# Substitutions in a nanobody against a DUF971 protein

The target is a DUF971 domain-containing protein from a Blastocatellia bacterium: MNAHAAVRPRAIKKIGASELHILWSDGHTSIYRASYLRRHCRCALCVDEWTGRPLLAPEAIPDDLTIVSVELVGQYALHFQWSDGHSTGIYPFAQLRALCPCEQCAGASSSHAPLT

The starting nanobody, numbered sequentially along its chain: QVQLVESGGGLAKPGGSLRLSCVATGTISEMTVVGWYRQAPGKDRELVAEILLGGYLRYADSVKGRFTISRDDAKNAVYLQMSDLKSEDTAVYYCNIEDYSGYSGRLGGYKYWGQGTRVTVSS

The predicted pose of the binder on its target:
């Protein structure tokens, strides 16, 4: 498999207290709210690693959550410290790219509705 | 090796207009993020306007509807069109460019700042 086609960040920038912007190698730009990323944490405190069942109630995460810090993990992931004190999650770039909330990336499932 | 040269500042009357220009010279590879900041006497430097990743625009609340940031990549230039100027717009205005084209080993790109251009709005 040709690993050169893997999506990687070209630029990562925290905007204000609650947004993270990533420009990807495929030319796409993703904009994430902190609360959105926090609700998608896959660490062992948030997701049962054996069953995959969510341990985190999304409504427990405030909409005004902030990013205290963000750090690179090797060349493959980000690590966040959240304002709720949670810091055990690691977000691989592949996971972050798949989580892009924009209409193009998220909207394919909604296209099943009979529209025009 | 990169130098940012601002121009277009000066004296304006309230309600007037100015256009600031910032030209990058030297070996800049990419203007990934561009912005204008300002610093009034006795105050901290504050964001005025920026063009972020993917072309996303951000303005300070105090300038929305009055100021417009733009860029010309062919000229390595960044502009700020200021309209309906007010006395509280009096400040030194600084151009900022971030270049993410090279790996730096940490989050964020290389940041470059201009020397500033003074804007004075008074009757």
């Amino acid at each position: 498999m040709n690993a050169h086609a893997a999506v990687r960040p070209r630029a990562i920038k925290k905007i204000g207290a609650s947004e993270l912007h990533i420009l990807w190698s495929d030319g796409h730009t993703s904009i994430y709210r902190a609360s959105y990323l926090r609700r998608h944490c896959r660490c062992a405190l948030c997701v049962d690693e054996w069953t995959g069942r969510p341990l985190l109630a999304p409504e427990a995460i405030p909409d005004d959550l902030t990013i205290v810090s963000v750090e690179l993990v090797g060349q493959y992931a980000l690590h966040f410290q959240w304002s709720d004190g949670h810091s055990t999650g690691i977000y691989p770039f592949a996971q972050l790219r798949a989580l892009c909330p924009c209409e193009q990336c998220a909207g394919a499932s909604s296209s099943h509705a009979p529209l025009t | 090796q990169v130098q940012l040269v601002e121009s277009g500042g000066g004296l304006a009357k309230p309600g007037g207009s100015l256009r600031l220009s910032c030209v990058a010279t030297g070996t800049i590879s990419e203007m990934t993020v561009v912005g204008w900041y300002r610093q009034a006497p006795g105050k901290d430097r504050e964001l005025v306007a920026e063009i972020l990743l993917g072309g996303y625009l951000r303005y300070a609340d105090s300038v929305k509807g009055r100021f417009t940031i733009s860029r010309d990549d062919a000229k390595n230039a960044v502009y700020l069109q200021m309209s309906d100027l007010k006395s509280e717009d009096t400040a030194v205005y600084y151009c900022n460019i971030e270049d993410y084209s090279g790996y730096s080993g940490r989050l964020g790109g290389y940041k470059y700042w201009g020397q500033g251009t003074r804007v004075t709005v008074s009757s």

All structures and binding changes here come from computer prediction, not from the lab.

## 1. L53F and L107I

The starting binder is our first template. Its L53 (CDR2) rests against target A11, H21, I22 and L23, and its L107 (CDR3) against target I12, V70, E71 and L72. Is L53F with L107I a predicted upgrade?

Yes, and this mutant becomes the template. F53 adds target K13 and T29, plausibly because its ring covers more surface. I107 keeps the same partners, and binder G108 gains a backbone hydrogen bond with target I12.

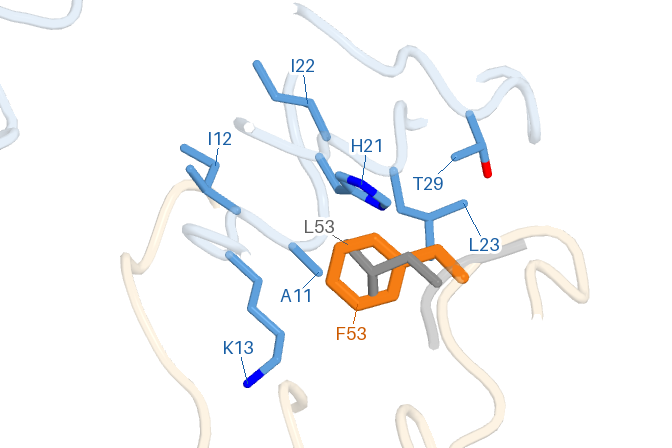
L53F near target A11, K13, H21 and L23, with the old side chain gray, the new one orange and target residues blue. In every panel, a dashed line is a polar contact in that particular model; only those that persist from model to model count as bonds in the text.

## 2. E30I and F53D

Binder E30 (CDR1) forms a salt bridge with target R10, while F53 covers the patch around target L23. With E30I and F53D, is predicted binding stronger or weaker?

Much weaker. The model cannot place the binder reliably. Losing the charge pair, the ring or both could be responsible.

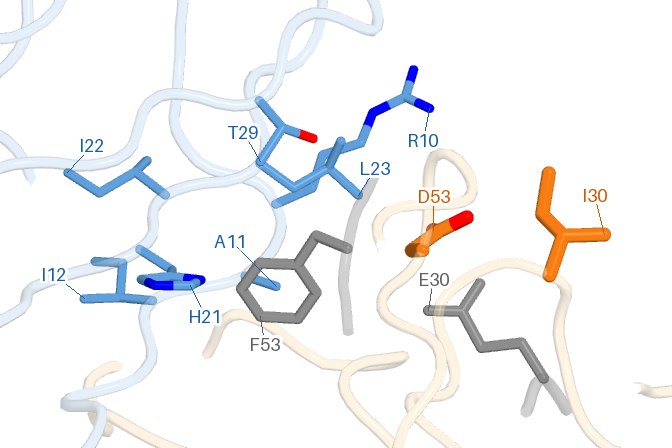
F53D and E30I, with target R10, A11, H21 and L23.

## 3. I107L

Binder I107 lies against target I12 and V70 to L72. Does the reversion I107L at least equal the template in predicted binding?

Yes, it matches it. Leucine touches the same residues, though binder G108 loses its hydrogen bond. Either hydrophobic side chain seems to fit, which points to F53 as the source of mutant 1's gain.

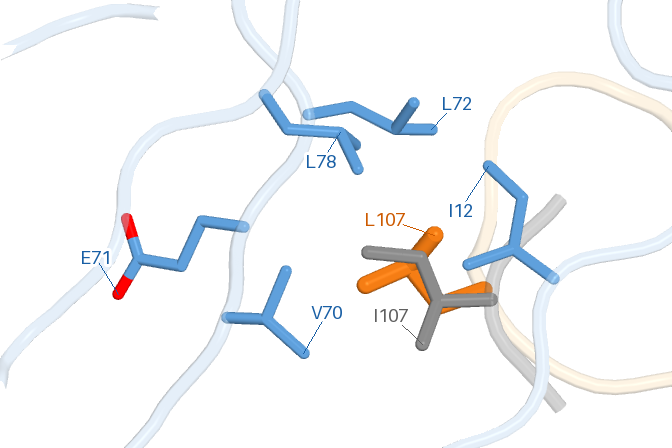
I107L, with target I12, V70, E71 and L72.

## 4. G54D

Binder G54 (CDR2) only grazes target T29. Is predicted binding lost with G54D?

Yes, it declines sharply. D54 hydrogen-bonds to target H21 and contacts T29, while binder Y56 trades target I31 for I15. These contacts do not explain the drop; perhaps the loop needs glycine's flexibility.

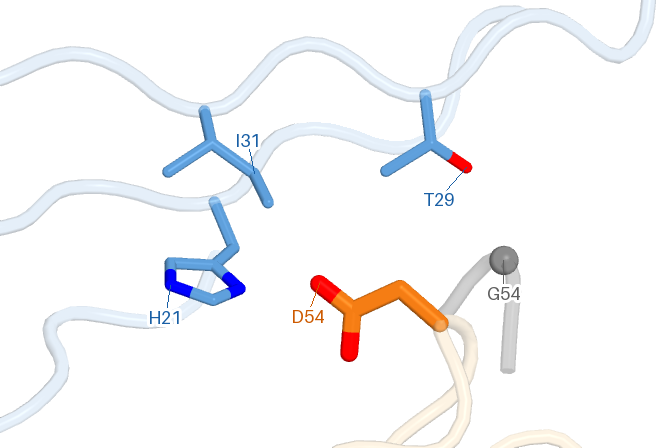
G54D, with target H21, T29 and I31.

## 5. G54L and Y100H

Binder G54 sits at the edge of target T29, and Y100 (CDR3) leans on target A11. Say we introduce G54L and Y100H: predicted gain, loss or no real change?

A large loss, with no dependable placement. This fits a need for glycine at 54, although Y100H may contribute.

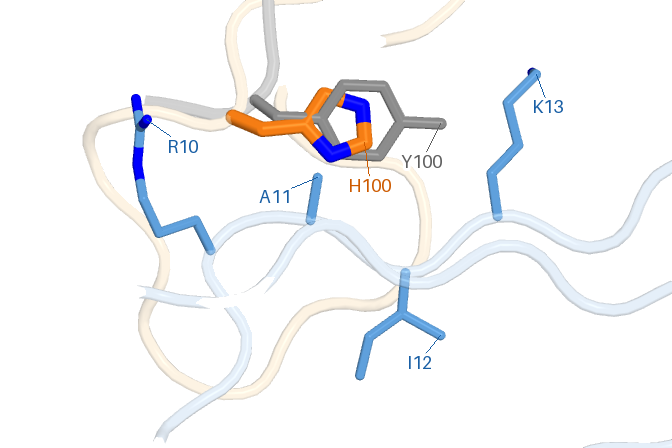
Y100H, with target R10, A11, I12 and K13.

## 6. E50R and R106E

Binder E50 (CDR2) brushes target K13, and R106 (CDR3) brushes target L72. Is E50R with R106E a predicted upgrade or downgrade?

A steep downgrade, leaving the binding position uncertain. R50 may repel target K13, but the two charge reversals cannot be separated.

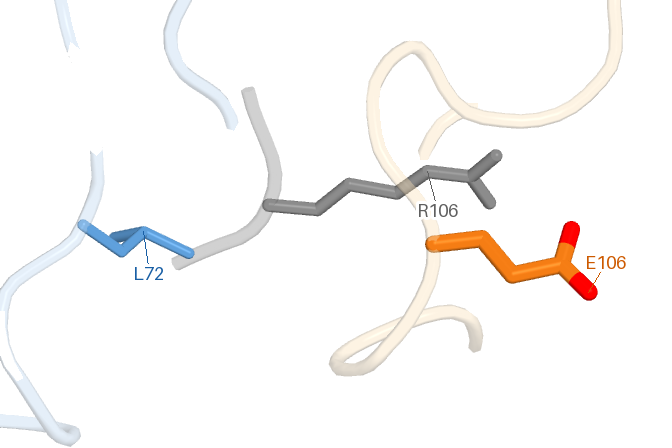
R106E laid onto the template's pose, with target L72.

## 7. E30S and F53P

Binder E30 pairs with target R10, and F53 spans target A11 to L23 and T29 across the strands. Do E30S and F53P upgrade predicted binding?

No, they are a major downgrade, and no reliable complex emerges. Serine gives up the charge, while proline removes the ring and may distort CDR2.

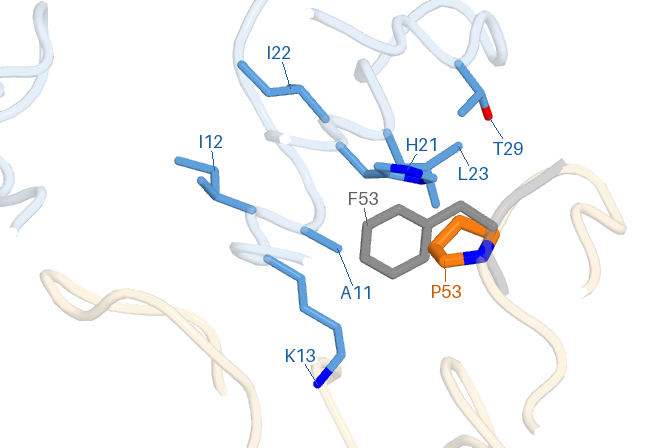
F53P, with target A11, K13, H21 and L23.

## 8. Y56T and S104F

Binder Y56 (CDR2) contacts target H21 and I31; S104 (CDR3) has no lasting partner. Is predicted binding stronger or weaker with Y56T and S104F?

Neither; about equal, so the template stays. T56 scarcely reaches target I31, while F104 meets target R8, P9, Q75 and F93. A loss and a gain may cancel.

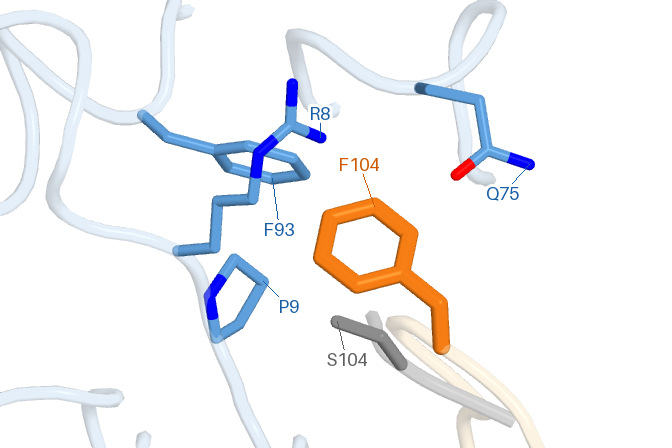
S104F, with target R8, P9, Q75 and F93.

## 9. E98Q

Binder E98 (CDR3) forms a salt bridge with target K13. Does E98Q keep predicted binding at least at the template's level?

No, it falls short. Q98 hardly touches the lysine. Glutamine is similar in size but neutral, so the charge probably matters.

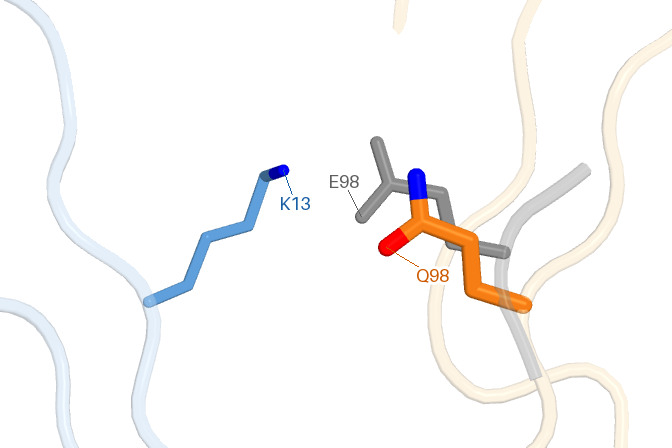
E98Q, with target K13.

## 10. F53E

Binder F53 covers a patch including target A11, I22 and L23. Is predicted binding lost with F53E?

Yes, heavily, and the model finds no trustworthy arrangement. This template apparently depends on hydrophobic packing at 53, which a carboxylate cannot supply.

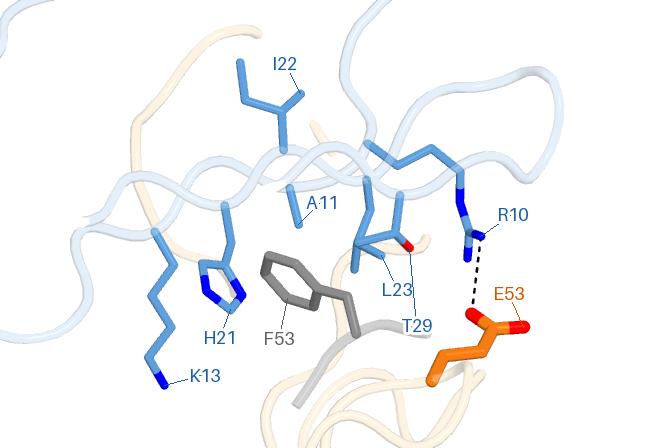
F53E, with target R10, A11, K13 and L23.

## 11. Y56T and I107H

Binder Y56 touches target H21 and I31, and I107 touches target I12 and V70 to L72. Say we make Y56T and I107H: predicted gain, loss or no real change?

A loss. The binder docks differently, with T56 on target R8 and H107 making no stable contact. Polar histidine may suit the hydrophobic site poorly, though Y56T could share the blame.

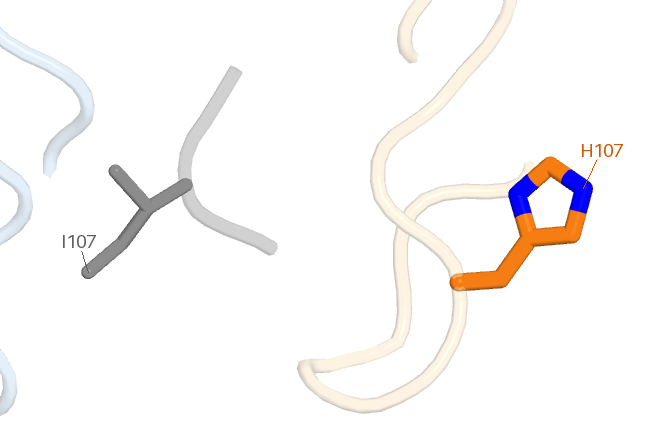
I107H, with the old binder laid onto the new pose and no target residue near enough to draw.

## 12. Y103F

Binder Y103 (CDR3) has no consistent target contact. Is Y103F a predicted upgrade or downgrade?

Neither; a sideways move, and we keep tyrosine. F103 just skims target R10. The hydroxyl seems to contribute little in this template.

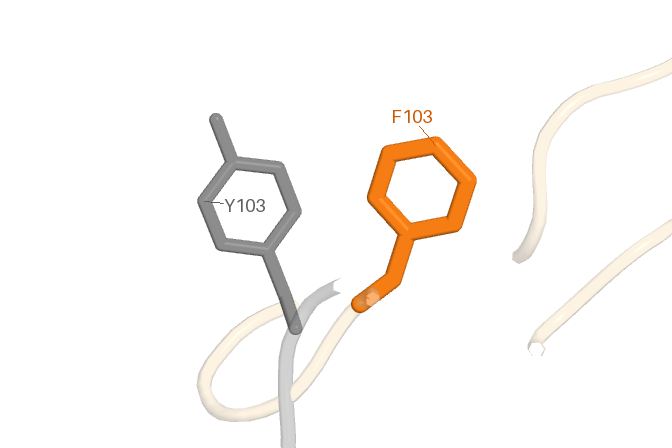
Y103F, with no target residue near enough to draw.

## 13. R106L

Binder R106 makes only glancing contact with target L72. Is R106L a predicted upgrade?

Yes, and it becomes the template. L106 nestles against target P9, R10, I12 and L72 and forms a backbone hydrogen bond with I12. Binder Y103 also hydrogen-bonds to target G74's backbone. Leucine likely suits this largely nonpolar site, letting CDR3 settle against the strand.

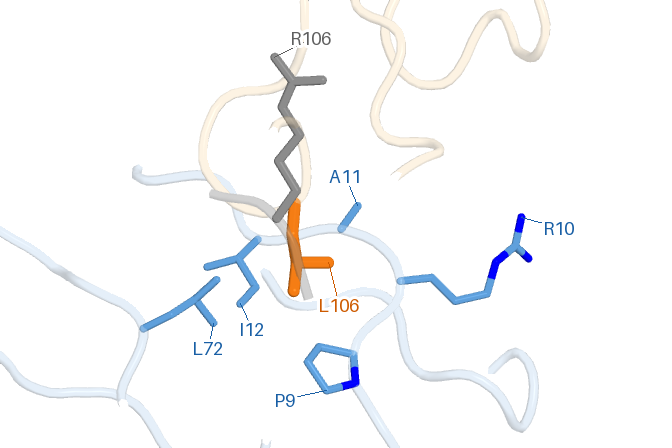
R106L, with target P9, R10, I12 and L72.

## 14. F53A and L106G

Binder F53 covers the patch around target L23, and L106 the one around target I12. With F53A and L106G, is predicted binding stronger or weaker?

Far weaker, with no convincing docking. Trimming both side chains presumably strips away too much hydrophobic contact.

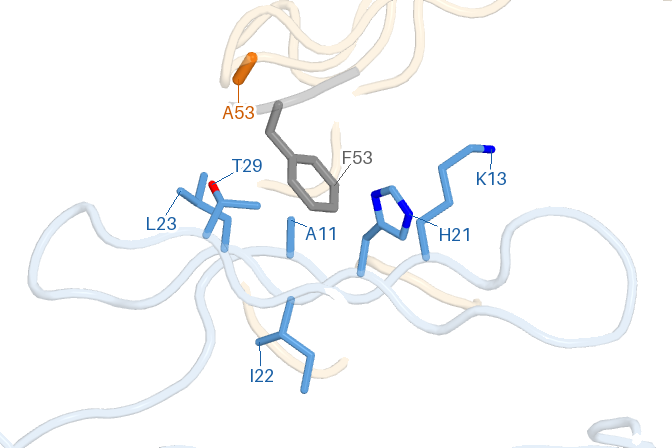
F53A laid onto the template's pose, with target A11, K13, H21 and L23.

## 15. V33S and F53L

Binder V33 (CDR1) rests on target K13, which F53 also reaches. Does V33S with F53L at least match the template's predicted binding?

No, it falls below it. S33 loses contact, L53 misses target I22 and T29, and binder R58 leaves target I15. Thinner packing from either substitution could explain this.

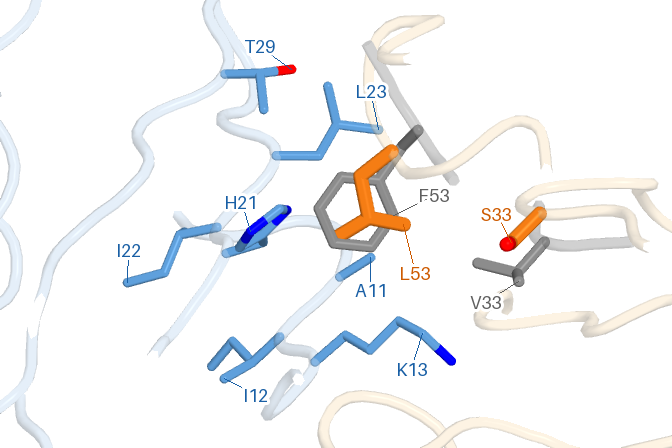
F53L and V33S, with target K13, H21, I22 and T29.

## 16. V33R and E98L

Binder V33 and E98 both meet target K13, through packing and a salt bridge respectively. Is predicted binding lost with V33R and E98L?

Yes, it plunges, and the placement becomes unreliable. Adding a positive charge while removing a negative one probably disfavors the lysine.

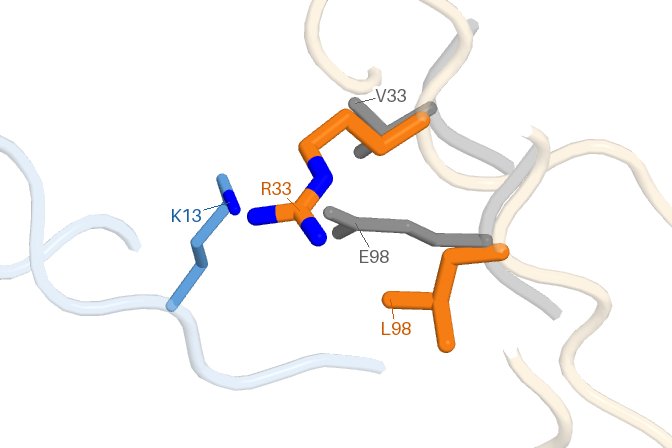
V33R and E98L laid onto the template's pose, with target K13.

## 17. L52W and Y110R

Binder L52 (CDR2) contacts target K13 and I15; Y110 (CDR3) has no regular partner. Say we introduce L52W and Y110R: predicted gain, loss or no real change?

A gain, giving a new template. W52 spreads over target K13, H21, L23 and T29, while R110 stays unengaged. Binder E50 now forms a salt bridge with target K13, and Y56 hydrogen-bonds to target H21. Binder V33 leaves target K13, and F53 shifts to target R10 and L23. The broad tryptophan ring is the likelier cause, though it is not tested alone.

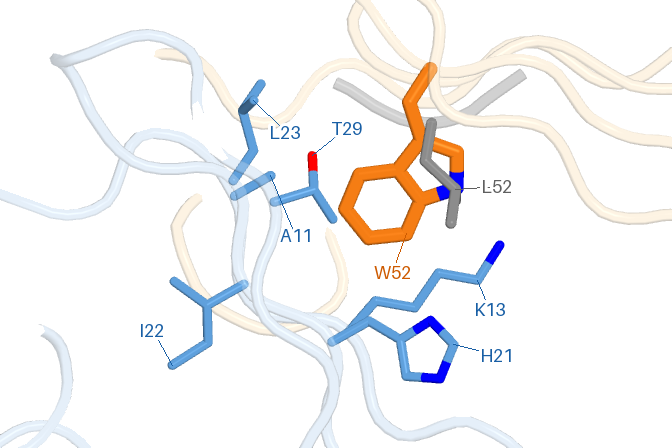
L52W, with the old binder laid onto the new pose, near target K13, H21, L23 and T29.

## 18. Y56R and I107L

Binder Y56 hydrogen-bonds to target H21 and touches T29 and I31; I107 lies on target I12 and V70 to L72. Is Y56R with I107L a predicted upgrade or downgrade?

A large downgrade. R56 keeps only target I31, whereas L107 retains its partners. Since I107L is neutral in an earlier template, Y56R is the main suspect.

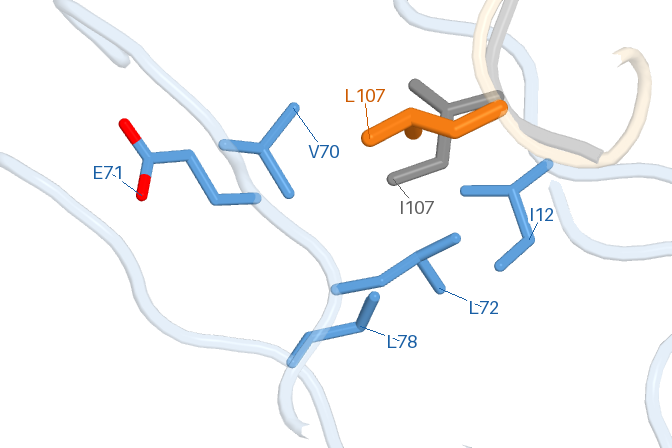
I107L, with target I12, V70, E71 and L72.

## 19. E30Y and F53E

Binder E30 forms a salt bridge with target R10, and F53 touches target R10 and L23. Is E30Y with F53E a predicted upgrade?

No, a sideways move, so the template stands. Y30 only grazes target R10, and E53 takes over the salt bridge. Unlike in mutant 10, glutamate is tolerated, perhaps because W52 now covers much of the old F53 patch.

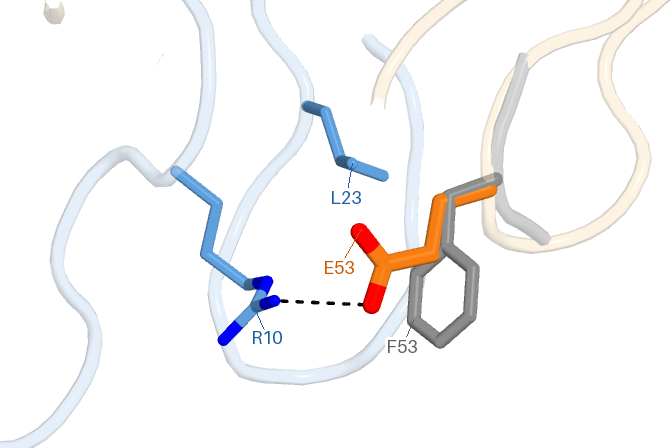
F53E, with target R10 and L23.

## What the predictions favor

The best design is mutant 17, carrying L52W, L53F, R106L, L107I and Y110R. Its modelled interface is confident, and its predicted binding is far better than the start's.

Its sequence: QVQLVESGGGLAKPGGSLRLSCVATGTISEMTVVGWYRQAPGKDRELVAEIWFGGYLRYADSVKGRFTISRDDAKNAVYLQMSDLKSEDTAVYYCNIEDYSGYSGLIGGRKYWGQGTRVTVSS

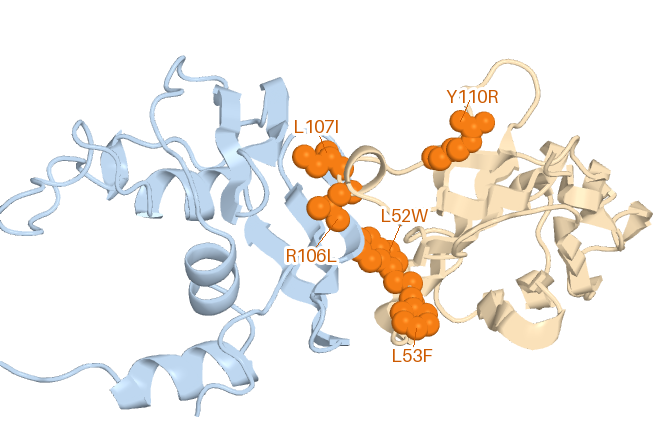
The final complex, with the target pale blue, the binder pale orange and side chains that differ from the start as orange spheres.

The predictions favor two hydrophobic contact areas. In CDR2, aromatic residues at binder 52, 53 and 56 cover target H21, L23, T29 and I31. In CDR3, leucine at 106 and isoleucine or leucine at 107 cover target I12, V70 and L72, with backbone hydrogen bonds tying the loop to I12.

They also favor acidic partners for the target's positive charges: binder E98 and E50 for K13, and a glutamate for R10, at binder 30 or, in the final setting, 53.

Keep glycine at binder 54 and the charge at 98. Avoid small or charged residues at 53 unless a neighbor covers its patch. Be wary of arginine at 33, 50 or 56 and histidine at 107, although each is tested only alongside another substitution.